Q: The target is the UPF0237 protein GX096_08260 from Eubacteriales.

Target sequence: MEKALVSVTGVDKPGIIAKVSTALFEMNINVLEISQTILDNYFTMLMIVDVSNVEAAFSDIAKRMDEVGKQLGEVVSIQRADIFDAMHRI

Starting antibody Fv: VH: EVQLQQSGTVLARPGASVKMSCEASGYTSTSSPIHWLKKRPGQGLEWIGTIDPEDGETSYNQRFKGKAKLTAVTSTSTAYMELSSLTNEDSAVYYCTRYMWDDDIHKLQEYWGQGTTLTVSS VL: DIQMTQTTSSLSASLGDRVTISCRASQDINFELTWYQQKPDGTVKLLIYYALFLGSGVPSRFSGSGSGTDYSLTISNLEQEDVANYFCQQFYSLPFTFGGGTKLEIK

Structure prediction before any mutation:
């Protein structure tokens, strides 16, 4: 299973989770685990996602996440877990 | 359950070498990297290096290059760390650790050995 | 090397209290931080990984928060079994580095 980390940070507002999750669904990316917190109106969410079945290149996935972030006024990114894999490889 | 069993306390003289072990058990584990850490009294932990037991690939903290040598024997599920040219600064407790992702529950699991105490004295 | 700072070296609290333990990185580590608990008998347990995710079997009264350079571990409804040393580790870049720890005692 190929995993990646999606991060979302910024000012809390309606619809962040829904829009990020929809974009992931449209790319056939399954969400494995979610954690979020809101502190002083600052939204932070991390998702561990499965990118094993994605046809798009990873750079295209990253570009789409950046675009979703710009539409939301949030910072949205996706990264391969290079150090995470080296540290926690199955 | 996965366990990491480390070798026993070592007393050594300056200039000597020591080789300590970290044996993995619990046959549900995969071949994940083994990390080695140093803990001196009154100081925080330091990462020494990491070894991938499948191919023997290593990464070292620059501070420990030439001091530590990591090896692994897959047939016995045992990782080793050799410390050379011992000084009083090498007196510490040394830990091995391992992390494993559980695909059934989508959670990270982590295991620590009990530690090996090394005392270097004249 | 990335320095990890826990400015509070020891902390006393009462049963049922809520405590927060801080960890600061010398640069942005983008959530690549793990929290550990070391019990007095020396055993170590992963509490939180990637700054926000609860480790396997960890009670929900533990939680992580923060971003960038500033991260926190919160323990709600303190129990006697929470007497331990709590420390953070970054895995953003090699070499991996650790905070100095915060010892929690129940008074």
């Amino acid at each position: 299973m190929e995993k990646a980390l999606v991060s979302v940070t910024g000012v809390d507002k309606p619809g962040i989770i829904a829009k990020v999750s929809t974009a992931l669904f449209e790319m056939n990316i399954n969400v494995l685990e979610i954690s979020q917190t809101i502190l002083d109106n600052y939204f932070t969410m991390l998702m561990i996602v499965d990118v094993s079945n994605v046809e798009a290149a990873f750079s295209d996935i990253a570009k789409r996440m950046d675009e979703v972030g710009k539409q939301l006024g949030e910072v949205v990114s996706i990264q391969r877990a290079d150090i995470f894999d080296a540290m926690h490889r199955i | 359950e996965v366990q990491l069993q480390q070798s026993g306390t070592v007393l050594a003289r300056p200039g000597a070498s020591v080789k300590m072990s970290c044996e993995a058990s619990g046959y549900t584990s995969t071949s994940s990297p083994i990390h080695w850490l140093k803990k001196r009294p009154g100081q925080g932990l330091e990462w020494i290096g990491t070894i991938d037991p499948e191919d023997g690939e290593t990464s070292y903290n620059q501070r420990f290059k030439g001091k530590a040598k990591l090896t692994a024997v897959t047939s016995t599920s045992t990782a080793y760390m050799e410390l050379s040219s011992l000084t009083n600064e090498d007196s510490a407790v040394y830990y091995c650790t391992r992390y494993m992702w559980d695909d059934d529950i989508h959670k990270l699991q982590e295991y620590w050995g009990q530690g090996t105490t090394l005392t270097v004295s004249s | 090397d990335i320095q990890m700072t826990q400015t509070t070296s020891s902390l006393s609290a009462s049963l049922g209290d809520r405590v927060t333990i801080s960890c600061r990185a010398s640069q942005d580590i983008n959530f690549e931080l793990t929290w550990y608990q070391q019990k007095p008998d020396g055993t170590v347990k992963l509490l939180i990984y990637y700054a926000l995710f609860l480790g396997s079997g960890v009670p929900s009264r533990f939680s992580g928060s923060g971003s960038g350079t500033d991260y926190s571990l919160t323990i709600s409804n303190l129990e006697q079994e929470d007497v331990a040393n709590y420390f953070c580790q970054q895995f953003y870049s090699l070499p991996f580095t650790f905070g100095g720890g915060t010892k929690l005692e129940i008074k």

A: All the structures and binding outcomes discussed here are computed, and none is measured.

Q: With the heavy (H:) and light (L:) chains numbered sequentially, and target residues unprefixed, what does L:Q89W/L:F91V do in CDR-L3?

A: It is predicted to be tolerated, with no real change, so the starting design stays. L:Phe91 lies against Ile83 and Met87, whereas valine keeps only Met87. L:Trp89 reaches Met87, which the glutamine does not steadily do, and may offset the loss.

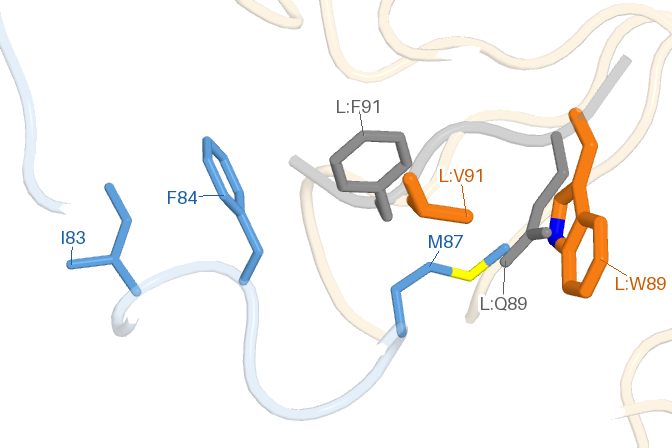
L:F91V/L:Q89W beside Ile83, Phe84 and Met87, with old side chains gray, new ones orange and target residues blue. The close-ups each come from a single predicted structure, whose polar contacts are dashed; the text goes by what most predictions agree on, which may be fewer bonds.

Q: What about H:D103R/L:Y50D, in CDR-H3 and CDR-L2?

A: The modelled interface deteriorates sharply, and the mutant cannot be placed reliably. H:Asp103 forms a salt bridge with Lys3, which arginine would probably repel. L:Tyr50 covers Leu5 and Phe84, poor neighbours for a charged aspartate.

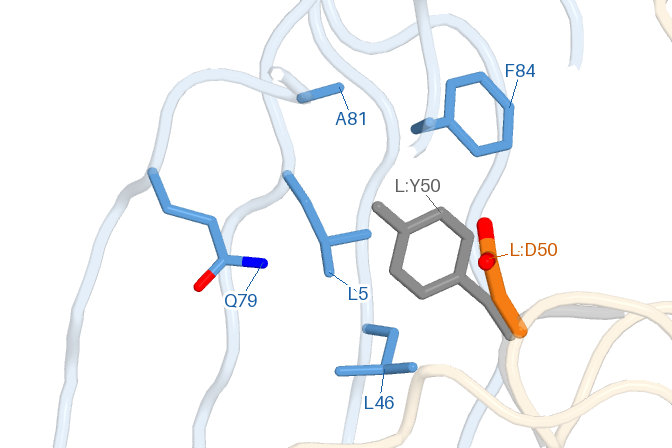
L:Y50D, laid onto the earlier pose, near Leu5, Leu46 and Phe84.

Q: And L:F31D/L:E32L in CDR-L1?

A: This is predicted to be severely damaging, and the binding geometry becomes uncertain. L:Phe31 spreads over Ser7, Thr9, Thr44 and Leu46 on the target's strands, while L:Glu32 only grazes Gln79. Trading that broad ring for a small charge is a plausible cause.

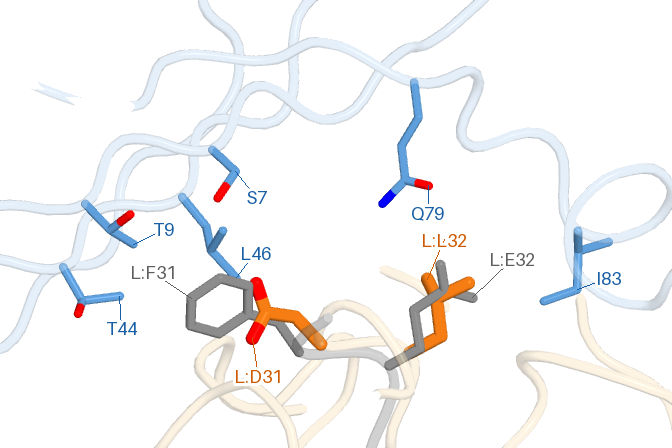
L:F31D/L:E32L with Ser7, Thr9, Thr44, Leu46 and Gln79.

Q: How does L:E32F/L:F53V fare?

A: Heavy damage is predicted, with no dependable pose. L:Phe53 in CDR-L2 rests on Leu5, Glu33 to Ser35 and Leu46 to Ile48, a surface valine is probably too small to cover. The new ring at L:32, near Gln79, may share the blame.

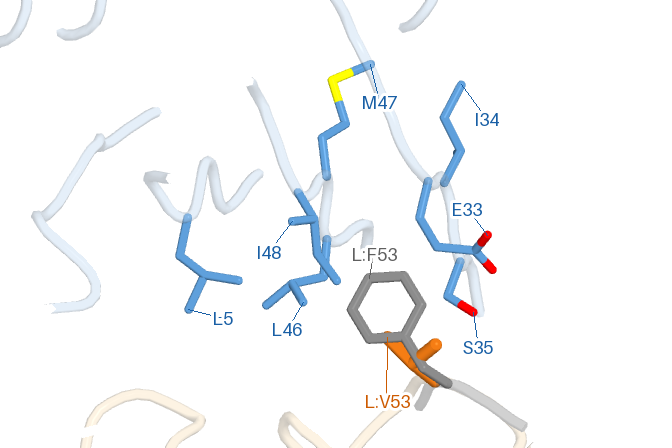
L:F53V with Leu5, Glu33, Ser35, Leu46 and Ile48.

Q: What happens with H:W101D/L:Y50S?

A: The modelled interface deteriorates badly and its arrangement is unresolved. H:Trp101 in CDR-H3 contacts Lys3, Ile48, Phe84 and Ile90, and L:Tyr50 contacts Leu5 and Phe84. Small polar replacements would presumably leave this largely nonpolar surface uncovered.

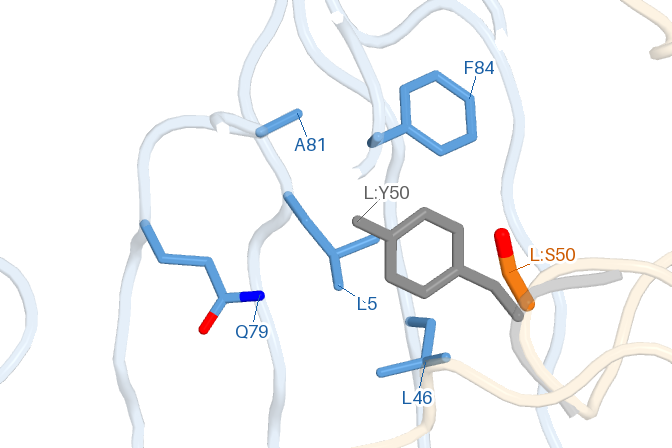
L:Y50S, laid onto the earlier pose, near Leu5, Leu46 and Phe84.

Q: And H:Y99H/H:D103N/L:E32N/L:Y49R?

A: The combination is predicted to be damaging, though less drastically, and its placement is doubtful. H:Tyr99 in CDR-H3 leans on Met87 and His88, and asparagine at H:103 cannot keep the salt bridge to Lys3. L:Glu32 and the framework's L:Tyr49 only brush Gln79 and Ile48, respectively. No one substitution can be singled out.

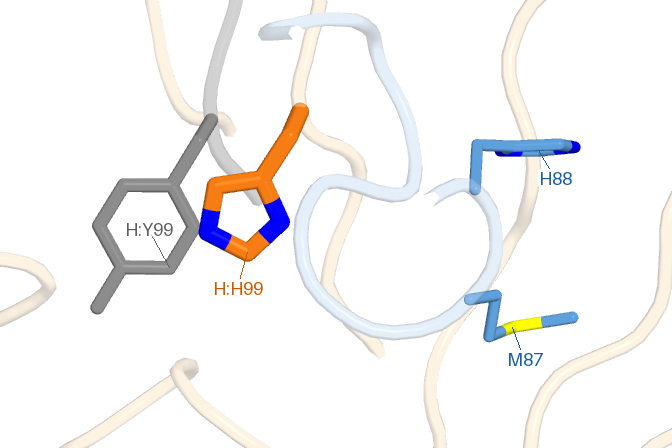
H:Y99H beside Met87 and His88.

Q: What does H:L108V/L:F96Y do in CDR-H3 and CDR-L3?

A: The modelled interface improves greatly, making this the best design so far. L:Phe96 simply contacts Met87, but tyrosine hydrogen-bonds to the backbone from Ala86 to Arg89 and lies against Arg89. Its hydroxyl plausibly anchors the target's tail. H:Val108 meets Met87, where leucine only skims His88. The pose shifts, giving L:Glu32 a salt bridge with Arg89, while L:Phe31 loses Thr44. Both substitutions carry forward, and their effects are not separated.

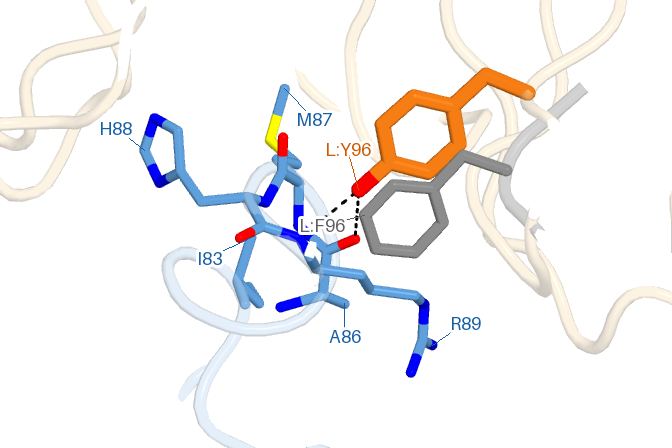
L:F96Y with Ala86, Met87, His88 and Arg89.

Q: On that background, what about H:W101Y/L:Y92F?

A: It is predicted to be tolerated without a gain, so it is not kept. Tyrosine at H:101 contacts Phe84 just as tryptophan does in this pose. L:92 in CDR-L3 bonds to Arg89 through its backbone, which probably explains why its hydroxyl can go.

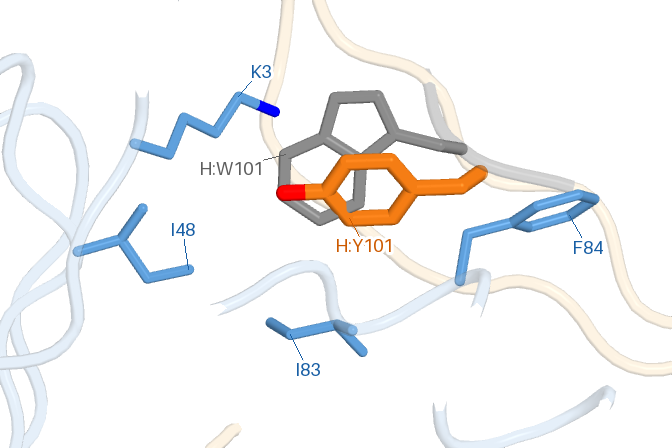
H:W101Y near Lys3, Ile48, Ile83 and Phe84.

Q: And L:S93Y/L:L94V, also in CDR-L3?

A: Here the modelled interface plainly deteriorates. L:Tyr93 reaches Arg89 and Ile90, where serine hardly meets Arg89. L:Val94 trades leucine's packing against Arg89 for a backbone hydrogen bond to it and contact with Ile90. But the pose moves: H:Pro33 and H:His35 lose His88, and H:His35 loses its bond to the Met87 backbone. Those losses may outweigh the gains.

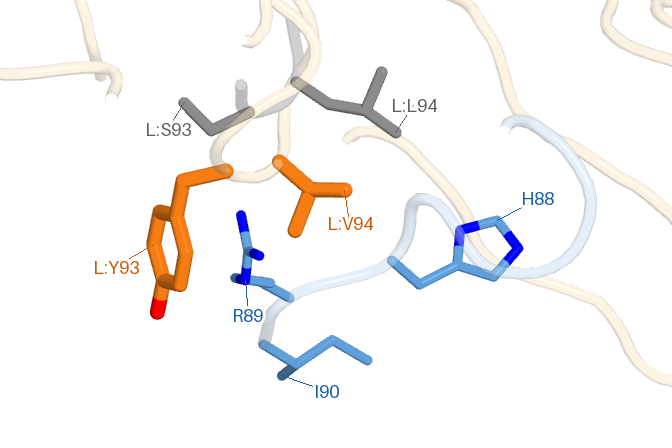
L:L94V/L:S93Y with His88, Arg89 and Ile90.

Q: How does H:V108M/L:F31Y/L:T34N/L:F91I compare?

A: It is predicted to be strongly damaging. H:108 moves from Met87 to Ile83 and Phe84, and the faint contact of L:34 moves from Met87 to Ile83. L:Ile91 also meets Ile83, giving up phenylalanine's contacts with Ala86 and Met87 and its backbone bond to Arg89. L:Tyr31 exchanges Thr9 for Thr44. The shifted pose also lets go of His88, suggesting a weakened hold on the tail.

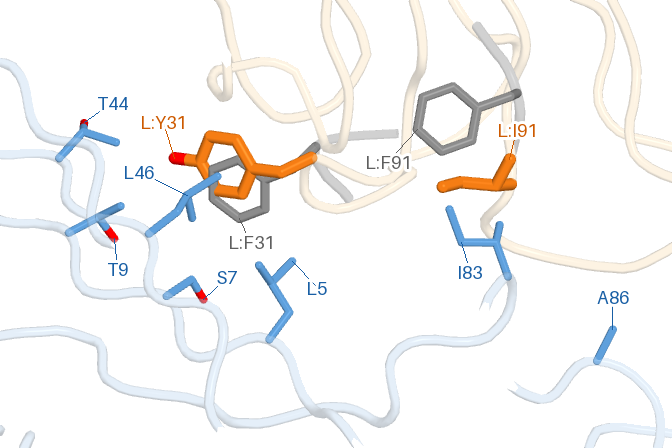
L:F31Y/L:F91I with Ser7, Thr9, Thr44, Leu46, Ile83 and Ala86.

Q: What about H:M100D/H:I105T/H:V108L/L:T34V?

A: This mutant is predicted to be clearly advantageous and becomes the best design so far, with all its substitutions kept. The altered positions explain little. H:Asp100 drops methionine's faint contact with Phe84, H:105 still only brushes Glu33, and L:34 only brushes Met87. The restored H:Leu108 contacts Met87 as valine does. Nearby, however, H:His106 and the H:Asp103 backbone gain hydrogen bonds to Lys3, so CDR-H3 may be better seated.

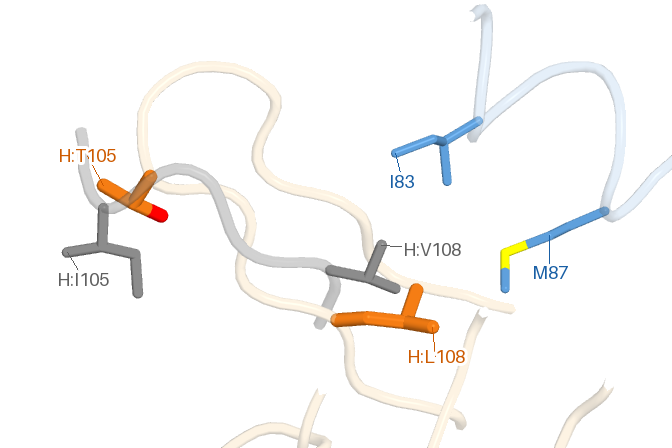
H:V108L/H:I105T with Ile83 and Met87.

Q: From there, what does H:S32T/H:T58D/H:W101I/L:F53D do?

A: The modelled interface deteriorates steeply, leaving no trustworthy pose. H:Ser32 in CDR-H1 and H:Trp101 both contact Phe84, and H:Thr58 in CDR-H2 grazes Ile90. L:Asp53 would replace a ring with a negative charge beside Glu33, Leu46 and Ile48, a likely mismatch, though it is not tested alone.

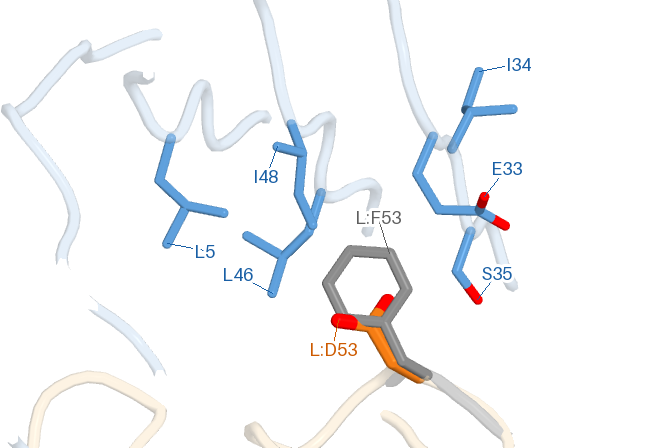
L:F53D, laid onto the earlier pose, with Glu33, Ile34, Ser35, Leu46 and Ile48.

Q: And L:F31Y/L:Y50H?

A: Severe damage is predicted, along with a different pose. L:Tyr50 sits on Leu5, Leu46 and Ile83, whereas histidine hydrogen-bonds to Ser35 and Thr44 and lies among their neighbours. L:Tyr31 keeps Leu46 but leaves Ser7 and Thr9 for Ser35. The new polar bonds apparently do not compensate for the original ring packing.

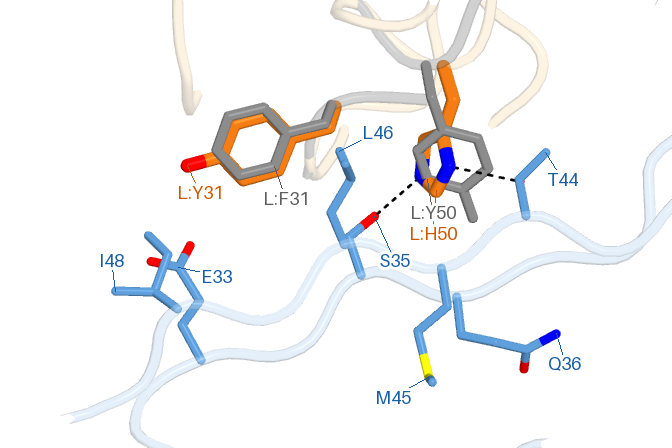
L:Y50H/L:F31Y, with the old binder laid onto the new pose, near Ser35, Gln36, Thr44 and Leu46.

Q: What happens with H:P33D/L:Y92T?

A: The pair is predicted to be highly damaging, and its position on the target is unclear. H:Pro33 in CDR-H1 nestles against His88 and Ile90, a nonpolar contact aspartate would probably spoil. Threonine could in principle keep the L:92 backbone bond to Arg89, but losing the ring might alter the loop.

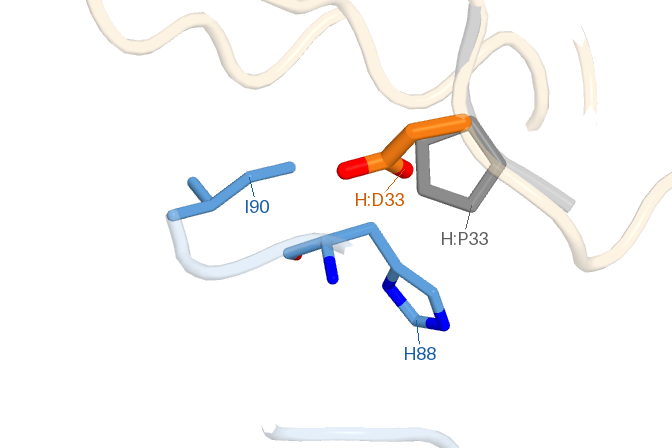
H:P33D, laid onto the earlier pose, beside His88 and Ile90.

Q: How about H:S32R/L:N30S/L:F31W/L:F91W?

A: The modelled interface deteriorates markedly. H:Arg32 exchanges contact with Phe84 for a salt bridge to Asp85, L:Ser30 still hydrogen-bonds to Gln79, and L:Trp31 adds Thr44. But L:Trp91 leaves Ala86, Met87 and Arg89 for Ile83 and Phe84. The pose shifts and heavy-chain contacts with His88 and Ile90 are lost, so the added bulk may dislodge the tail.

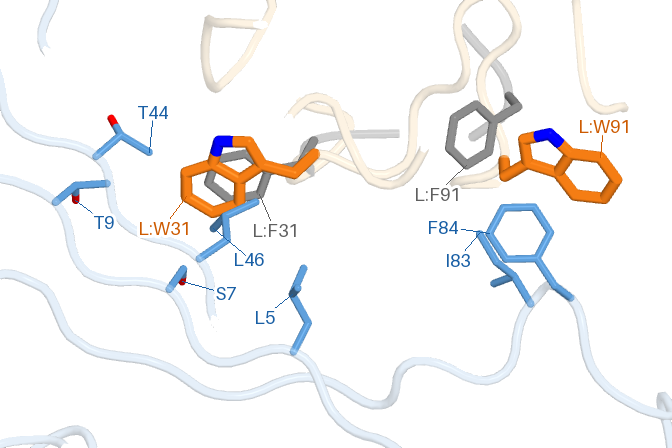
L:F31W/L:F91W with Ser7, Thr9, Thr44, Leu46, Ile83 and Phe84.

Q: And H:T50V/H:D103Y/L:F31M/L:L94V?

A: This is predicted to be very damaging, and no pose is convincing. Tyrosine at H:103 forfeits the salt bridge to Lys3, and methionine removes the L:31 ring from Ser7, Thr9 and Leu46. The contacts of H:Thr50 with Ile90 and of L:Leu94 with Arg89 may suffer too.

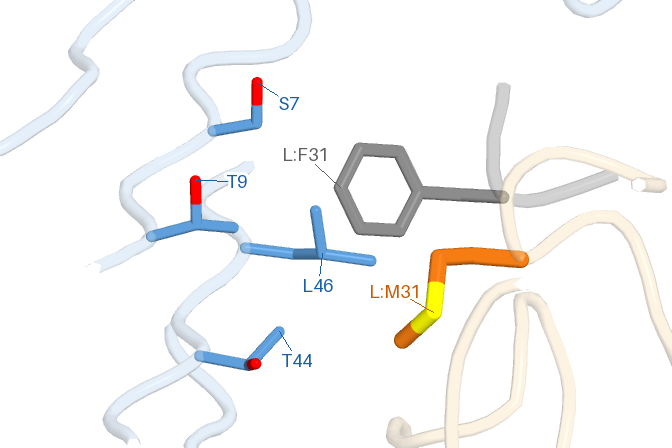
L:F31M with Ser7, Thr9, Thr44 and Leu46.

Q: Which design is best overall?

A: It is the one carrying H:M100D/H:I105T/L:T34V/L:F96Y, with H:108 back at leucine. Its interface is confidently modelled and is predicted to be far better than the starting one.

Final sequence: VH: EVQLQQSGTVLARPGASVKMSCEASGYTSTSSPIHWLKKRPGQGLEWIGTIDPEDGETSYNQRFKGKAKLTAVTSTSTAYMELSSLTNEDSAVYYCTRYDWDDDTHKLQEYWGQGTTLTVSS VL: DIQMTQTTSSLSASLGDRVTISCRASQDINFELVWYQQKPDGTVKLLIYYALFLGSGVPSRFSGSGSGTDYSLTISNLEQEDVANYFCQQFYSLPYTFGGGTKLEIK

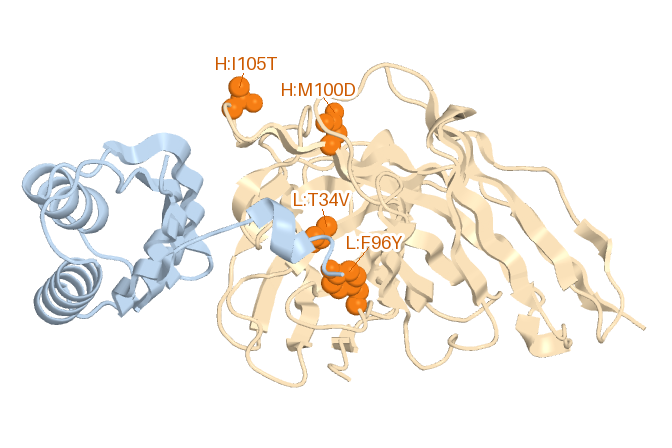
The final complex, with the target pale blue, the binder pale orange and side chains that differ from the start as orange spheres.

Q: What does this target want from a binder?

A: The predictions favor holding its strands and its tail together, although substitutions always come in groups, so individual roles are inferred. On the strands, they favor L:Phe31, L:Tyr50 and L:Phe53 around Leu46, and the acidic H:Asp103 with H:His106 at Lys3. At Phe84, H:101 appears to need an aromatic ring, either tryptophan or tyrosine.

At the tail, they favor L:Tyr96 bonding to the backbone and L:Glu32 pairing with Arg89. Nonpolar support comes from L:Phe91, H:Tyr99 and H:Leu108 at Met87, and from H:Pro33 at His88 and Ile90.

They disfavor small or charged replacements for the rings on the strands, and even close relatives fare poorly in the combinations tried at L:31 and L:50. They also disfavor removing the charge at H:103, or adding contacts at the expense of the hold on Met87 to Ile90.